# Editing a nanobody against a tetratricopeptide repeat protein

The target is a tetratricopeptide repeat protein from Planctomycetaceae.

Target sequence: MAAEDQIYDEALKLKEAGDIEAAVAKWFEGIELNPNHAITHSALAVHLHRLGRKEEAVKHAKRVTEIEPNDAFSFTQLSVICQRCGLIPEAEEAMARAHMISGHRH

Starting nanobody (VHH), numbered sequentially along its chain: QVQLVESGGGLVQAGGSLRLSCAASGRTFSIVIMGWFRQAPGKEREFVAAILWDDGITYYADSVKGRFTISRDNAKNTVYLQMNSLKPEDTAVYYCAAAVAGFRFGSSKGFYYWGQGTQVTVSS

Predicted structure:
Amino acid sequence: MAAEDQIYDEALKLKEAGDIEAAVAKWFEGIELNPNHAITHSALAVHLHRLGRKEEAVKHAKRVTEIEPNDAFSFTQLSVICQRCGLIPEAEEAMARAHMISGHRH
Amino acid sequence: QVQLVESGGGLVQAGGSLRLSCAASGRTFSIVIMGWFRQAPGKEREFVAAILWDDGITYYADSVKGRFTISRDNAKNTVYLQMNSLKPEDTAVYYCAAAVAGFRFGSSKGFYYWGQGTQVTVSS
């Protein structure tokens, strides 16, 4: 198991214990080790938003789309986070991108 | 921490329908996304459908899009998979899974809680 995956699991334990702030701090340690660890950015987007850190949440959701540009879920997550943060044109653009990725396979 | 129990599997004729249920218990407030995966004998587990717990936004594998519908009842902590127009190639063990942090499309990574699975068999 890679070191950043171990850090991710440690952060998950902190989150499950109810300490979201500590979990986020731990996920940031994982990003320093591997800046391209997509699942950690995904988790940060969710939990930074829950902490009210909306601009940071959007940044990390965008980062996932940059790491995995052909993953429709990354754009769906970005759309949801943008919408919750009041960034409506950005949310619409991300959802359109997700549909384009999914729809081109028919 | 989170326990998942599937039900609703069985034997059905091609073209028929089944509805799977997945009841979640334990720390269900932690759930970010629920999904269904399936595994046919001798094949790798594959993604079927997912639903974002809070927003209800859904996602489907191309092979099931238009035939399967994922839905949720948050009051009962239950996710459903309505499977219509079933084909023999849909035969598999169907697993309910939950992610409580991040996840990646088409991958079981991030899905830490799993049910034991329910068998779906579609006869021609």

Every structure here, and every rise or fall in binding, is a computational estimate rather than a measurement.

## CDR3 and its neighbouring loops

Candidate 1. Which better describes the F105Y variant: a stronger predicted binder than the starting design, or a weaker one?

Prediction: A weaker one. The binder's F105, in CDR3, rests against target F73. Tyrosine adds only a hydroxyl, yet the variant cannot be placed reliably on the target. A polar tip may suit this aromatic contact poorly.

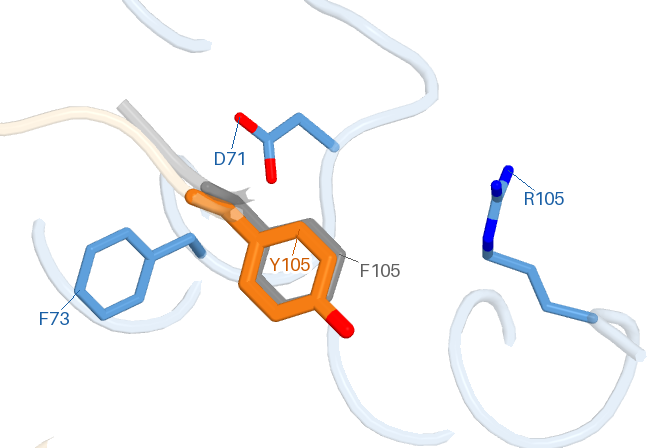
F105Y with target D71 and F73; close-ups show the old side chain in gray, the new one in orange and target residues in blue. Throughout, dashed lines are the polar contacts of just the one model drawn; only those that persist from model to model count as bonds in the text.

Candidate 2. Might the V32E+A101I variant be expected to bind the target more poorly?

Prediction: Yes, poorer binding is expected. Binder V32, in CDR1, only grazes target V46 and R50, while A101, in CDR3, sits against target W27. The variant has no dependable pose, and this pairing cannot separate the effect of new charge from that of added bulk.

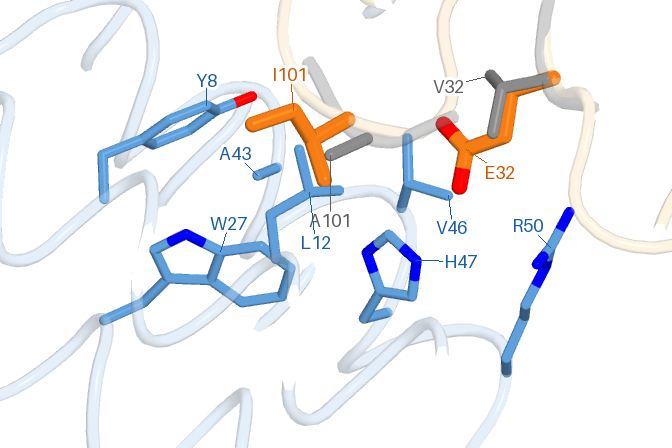
V32E+A101I laid onto the earlier pose, with target L12, W27, V46 and R50.

Candidate 3. True or false: G102M would boost the binder's predicted affinity for the target.

Prediction: False; computed affinity goes down. Binder G102, in CDR3, hydrogen-bonds through its backbone to target Y8. With methionine, the binding arrangement becomes uncertain. The loop as it lies here may rely on glycine's small size or backbone freedom.

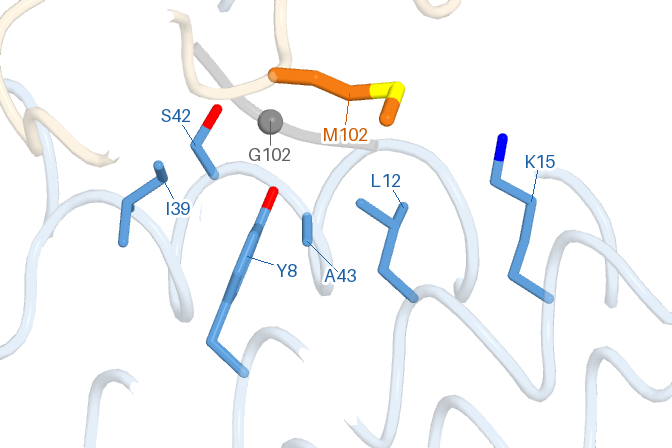
G102M with target Y8, I39, S42 and A43.

Candidate 4. Is the A101I variant predicted to be the better binder here?

Prediction: No, predicted worse. Even without V32E, replacing the alanine that touches target W27 leaves no convincing complex. The space beside that ring probably fits a methyl group better than a larger, branched side chain.

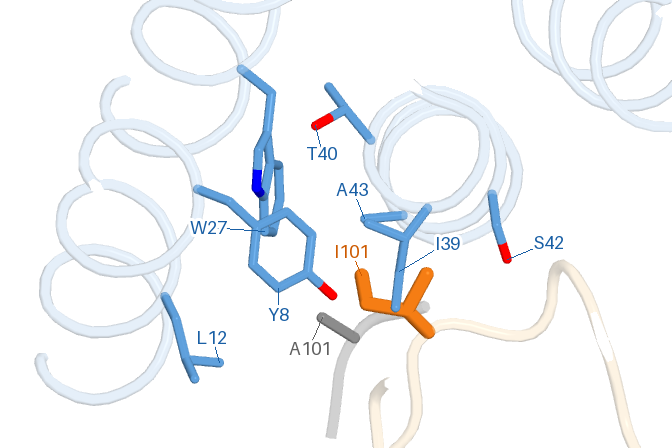
A101I overlaid on the earlier pose, with target Y8, L12 and W27.

Candidate 5. Is Y59R modelled as a stronger binder than the running best, or a weaker one?

Prediction: A weaker one. Binder Y59, in CDR2, lies against target F73 and T76, whereas the arginine variant finds no clear placement. A flexible, charged side chain may be a poor substitute for a ring on this uncharged patch. The starting design remains the running best.

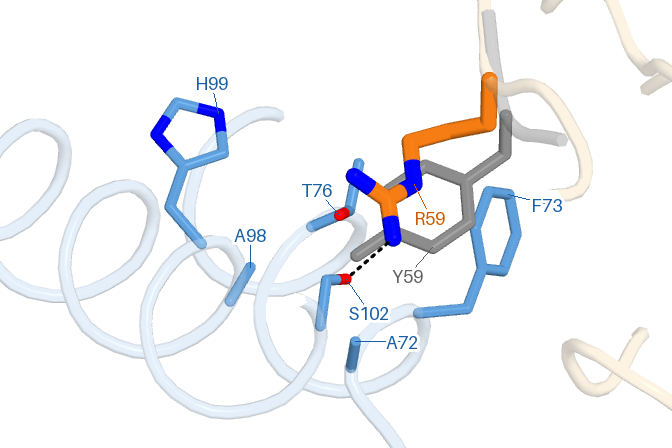
Y59R with target A72, F73 and T76.

## Charged and aromatic contacts

Candidate 6. Might V32E+F103Y+K109E be expected to bind more poorly?

Prediction: No; it is expected to bind better. Where valine made only glancing contact, binder E32 forms salt bridges with target K15 and R50 and leans on V46. In CDR3, Y103 keeps the backbone hydrogen bond to target S42, but its ring trades target F73 for V46 and Q77. Binder E109 still touches target I39, giving up lysine's salt bridge to D5.

Elsewhere, binder A101 gains contact with target L12, and binder F105 with target T76. Binder S30 loses its hydrogen bond to target E16, and binder Y59 leaves target F73. Placing an acid among basic residues plausibly helps, but none of these edits is tested alone. All three are carried forward.

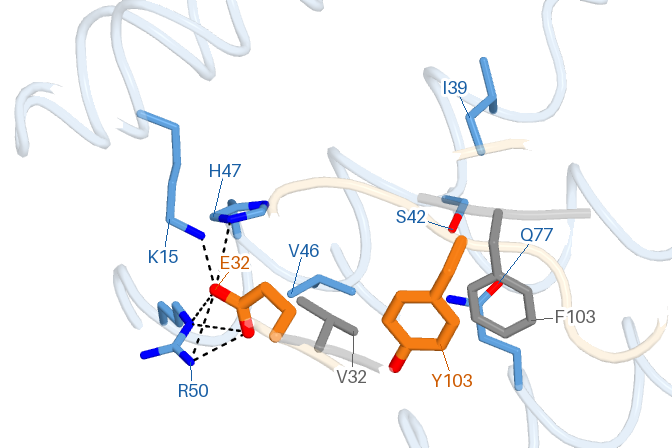
V32E and F103Y with target K15, S42, V46, R50 and Q77.

Candidate 7. True or false: F29P+Y59N+Y112F would raise the modelled affinity.

Prediction: False; modelled affinity falls. In CDR1, proline loses F29's faint contact with target E16. Binder N59 gives up tyrosine's packing against target T76 and V80. In CDR3, F112 lacks the hydroxyl to bond with target D9, and it leaves Y8 while retaining L12.

Salt bridges from binder E32 to target K15 and binder D54 to target R50 also disappear, as does binder F47's contact with target F73. Any of the edits could contribute.

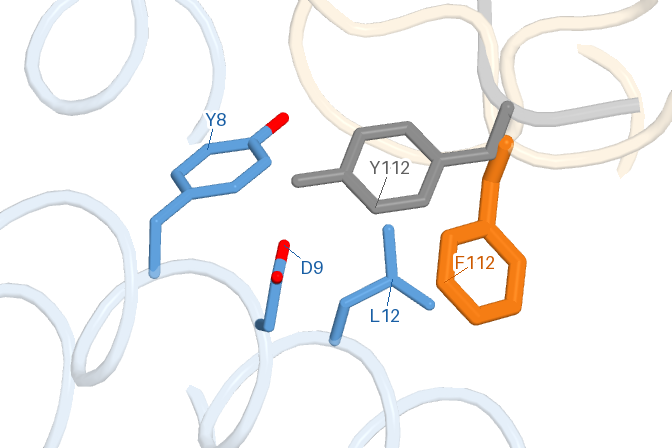
Y112F with target Y8, D9 and L12.

Candidate 8. Is E32Y+G106V+G110L predicted to be the better binder here?

Prediction: No, predicted far worse. E32Y removes the charge that pairs with target K15 and R50. The CDR3 glycines G106 and G110 only brush target F73 and I39, respectively, but replacing them could distort the loop. With no trustworthy pose for the variant, these explanations remain unresolved.

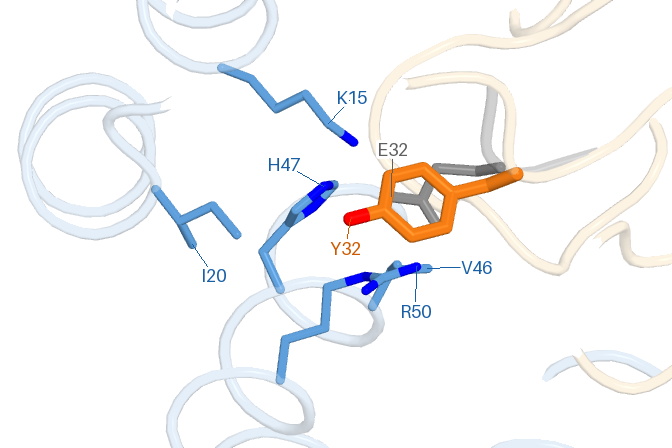
E32Y laid onto the earlier pose, with target K15, V46, H47 and R50.

Candidate 9. Which better describes L52Y: a stronger predicted binder than the running best, or a weaker one?

Prediction: A weaker one. At this CDR2 position, leucine and tyrosine both contact target V80, so the larger ring finds no new partner. Binder A101 loses touch with target L12, but otherwise the contacts do little to explain the decline.

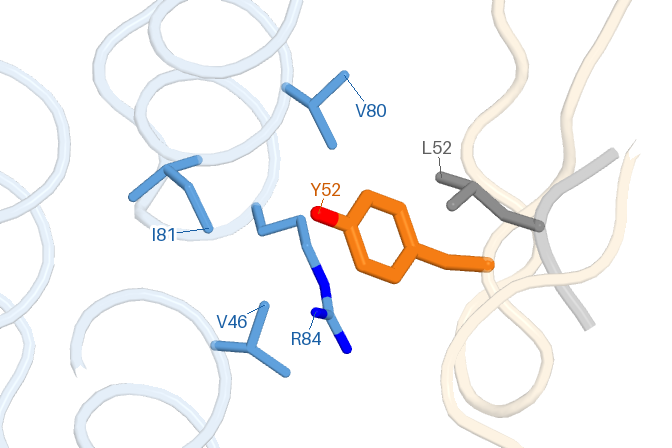
L52Y with target V46, V80, I81 and R84.

Candidate 10. Might D55E+R104N+Y113N be expected to bind the target more poorly?

Prediction: Yes, much poorer binding is expected. In CDR2, E55 preserves aspartate's salt bridge to target R84. In CDR3, R104 touches target A38 and forms salt bridges with E68 and D71; the shorter, neutral asparagine manages only a hydrogen bond to E68. Binder N113 loses tyrosine's hold on target E16.

Binder R27 gains a salt bridge to target E16, while binder A101 leaves target L12. Removing a positive charge from an acidic patch is probably costly, though R104N is not isolated.

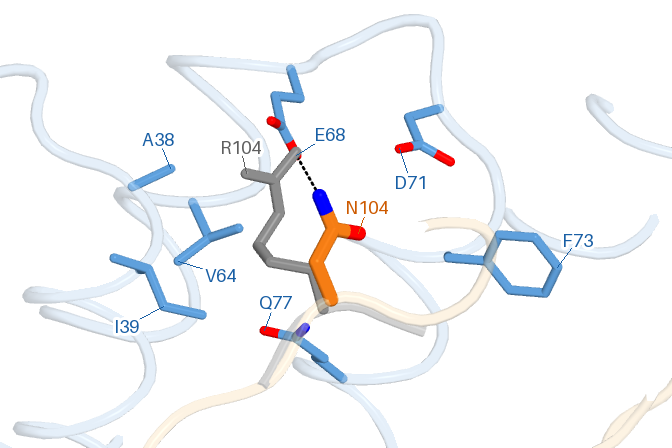
R104N with target A38, E68 and D71.

## CDR3 and the target's N-terminal helix

Candidate 11. True or false: G102Y+E109K+Y113W would boost predicted affinity.

Prediction: False; predicted affinity drops sharply. In the running best, binder G102 bonds to target Y8, binder E109 touches target I39, and binder Y113 engages target E16. The variant restores the original lysine and enlarges the other two residues. It yields no reliable complex, and no single edit can be blamed.

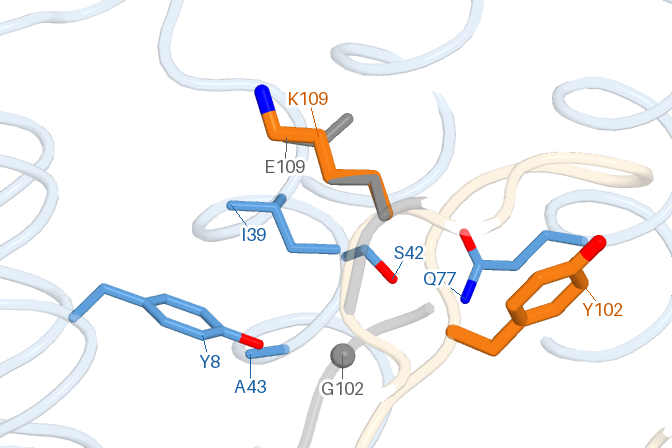
G102Y and E109K overlaid on the earlier pose, with target Y8, I39 and S42.

Candidate 12. Is the G102I variant predicted to be the better binder?

Prediction: No, predicted much worse. Replacing only the glycine that bonds to target Y8 is enough to leave the pose in doubt. Isoleucine branches close to the backbone, which may crowd the target or hinder the loop's present shape.

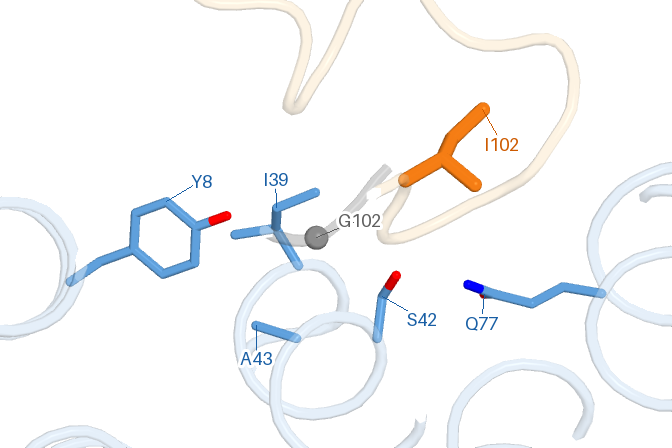
G102I laid onto the earlier pose, with target Y8, I39, S42 and Q77.

Candidate 13. Is Y113N expected to be a stronger binder than the running best, or a weaker one?

Prediction: A weaker one. Binder Y113 both lies against target E16 and hydrogen-bonds to it. Asparagine makes no lasting contact, probably because it is too short, and binder A101 again leaves target L12. The decline is smaller than in candidate 10, suggesting that the other edits there add a cost.

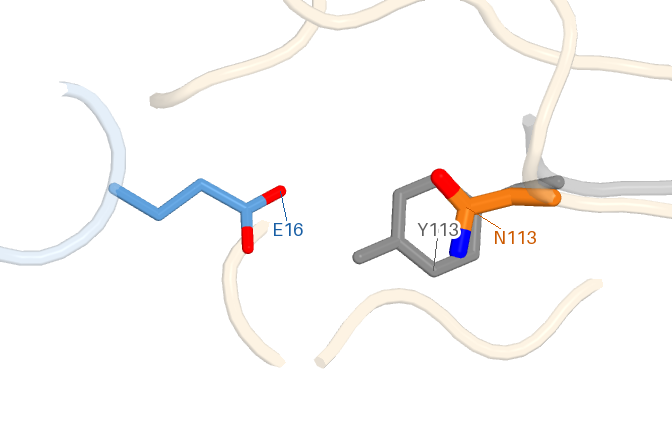
Y113N with target E16.

Candidate 14. Might the Y112R variant be expected to bind more poorly?

Prediction: No; better binding is expected. Like tyrosine, binder R112 lies along target Y8 and L12, but it turns the hydrogen bond with target D9 into a salt bridge. Arginine seems suited to this spot because its hydrocarbon stem can pack while its charged tip meets the acid. Y112R joins the running best.

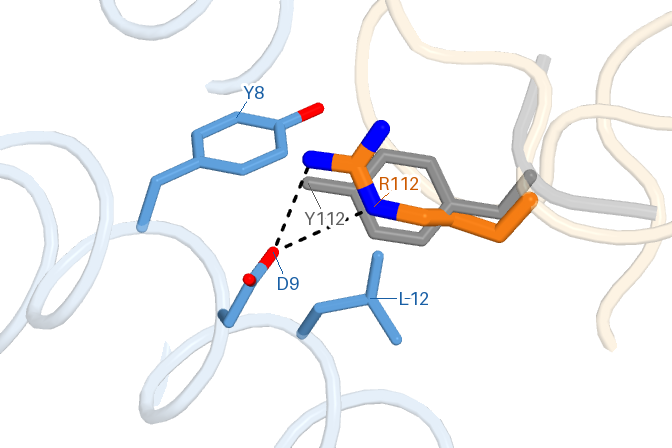
Y112R with target Y8, D9 and L12.

## The body of the CDR3 loop

Candidate 15. True or false: V100D+A101I+G102M would increase computed affinity.

Prediction: False; computed affinity falls steeply. Binder V100 nestles against target L12 and E16, with a backbone hydrogen bond to K15. Binder A101 touches target L12 and W27, and binder G102 bonds to target Y8. The variant has no credible pose, perhaps because this snug stretch cannot absorb the added charge and bulk.

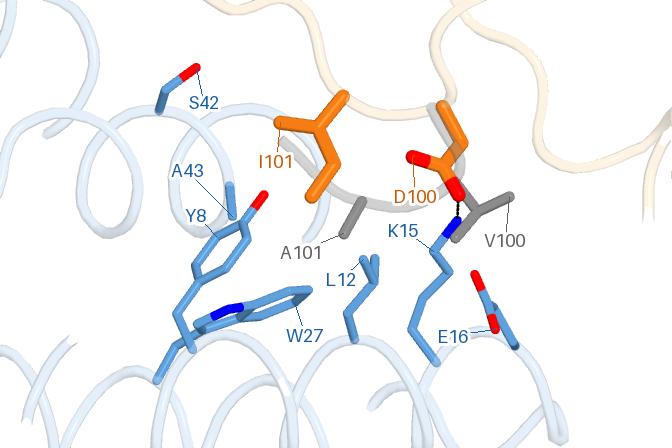
V100D and A101I with target L12, K15, E16 and W27.

Candidate 16. Is G102M alone, added to the present running best, predicted to give the better binder?

Prediction: No, predicted far worse. Binder M102 reaches target I39 and S42 but loses the backbone bond to Y8. Binder A101 parts from target L12 and W27, and binder V100 from target E16. Binder F29 and S30 gain contact with target E16, and binder Y59 with target M95. In this setting, methionine appears to make room at its neighbours' expense.

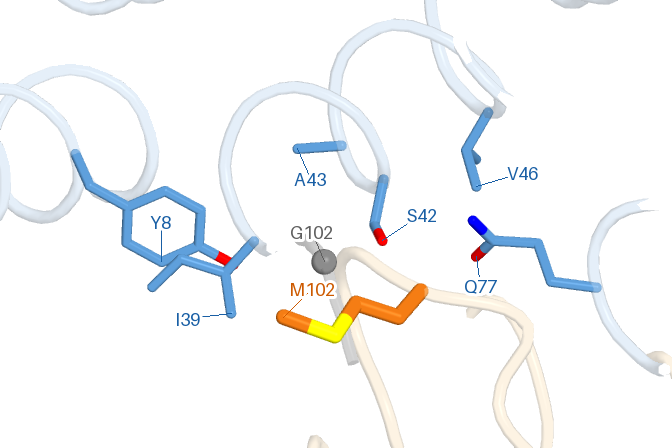
G102M with target Y8, I39, S42 and Q77.

Candidate 17. Which better describes V100D: a stronger predicted binder than the running best, or a weaker one?

Prediction: A much weaker one. Binder D100 keeps the backbone bond to target K15, but loses valine's packing and sets a negative charge beside target E16. Repulsion is a likely contributor. Binder S30 also loses its backbone bond to target K15, binder R112 its contact with target Y8, and binder Y113 its hydrogen bond to target E16.

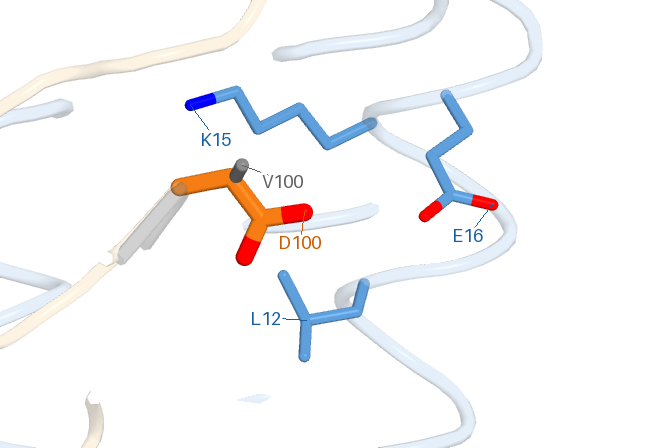
V100D with target L12, K15 and E16.

Candidate 18. Might G102M+S108R be expected to bind the target more poorly?

Prediction: No; it is expected to bind better. The binder shifts on the target. In place of glycine's bond to target Y8, binder M102 makes backbone hydrogen bonds to target S42 and Q77 and settles against F73, T76 and Q77.

Binder S30 gains a hydrogen bond to target K15, binder E32 swaps its salt bridge with target K15 for one with R84, and binder I33 meets target F73. Binder L52 leaves target V80, and binder V100 loses its backbone bond to target K15.

Neither serine nor arginine at binder position 108 holds a steady contact. Yet S108R is the only difference from candidate 16, so it matters alongside methionine. It may favor a loop shape that accommodates M102, though the contacts do not show how. Both edits are kept.

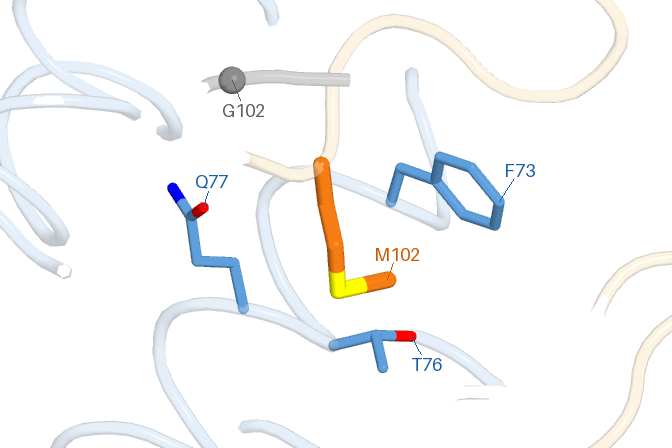
G102M with target F73, T76 and Q77, the old binder laid onto the new pose.

## The whole interface

Candidate 18 is the overall best, carrying V32E+G102M+F103Y+S108R+K109E+Y112R. It is predicted to bind far better than the starting design, and its interface is modelled with confidence.

Final sequence: QVQLVESGGGLVQAGGSLRLSCAASGRTFSIEIMGWFRQAPGKEREFVAAILWDDGITYYADSVKGRFTISRDNAKNTVYLQMNSLKPEDTAVYYCAAAVAMYRFGSREGFRYWGQGTQVTVSS

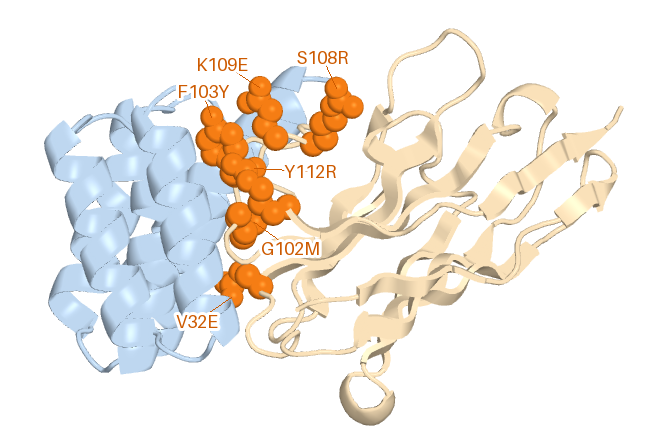
The final complex, with the target in pale blue, the binder in pale orange and side chains that differ from the start as orange spheres.

## What this target wants from a binder

The predictions favor matching the target's charged patches. Acids at binder positions 32 and 55 face the basic patch of target R50 and R84, while arginines at 104 and 112 meet target E68 and D9, respectively. Of these, only R112 is supported by a single-edit comparison.

They also favor compact, nonpolar residues at binder positions 100 and 101, leucine over tyrosine at 52, and the rings of binder Y59 and F105 against target F73. Tyrosine at binder position 113 supplies reach and a hydrogen bond to target E16.

Binder position 102 depends on context: glycine is preferred in the original arrangement, and methionine is favored only together with R108, in the shifted pose. The predictions argue against an acid at 100, isoleucine at 101, shortening Y113, and enlarging G102 on its own.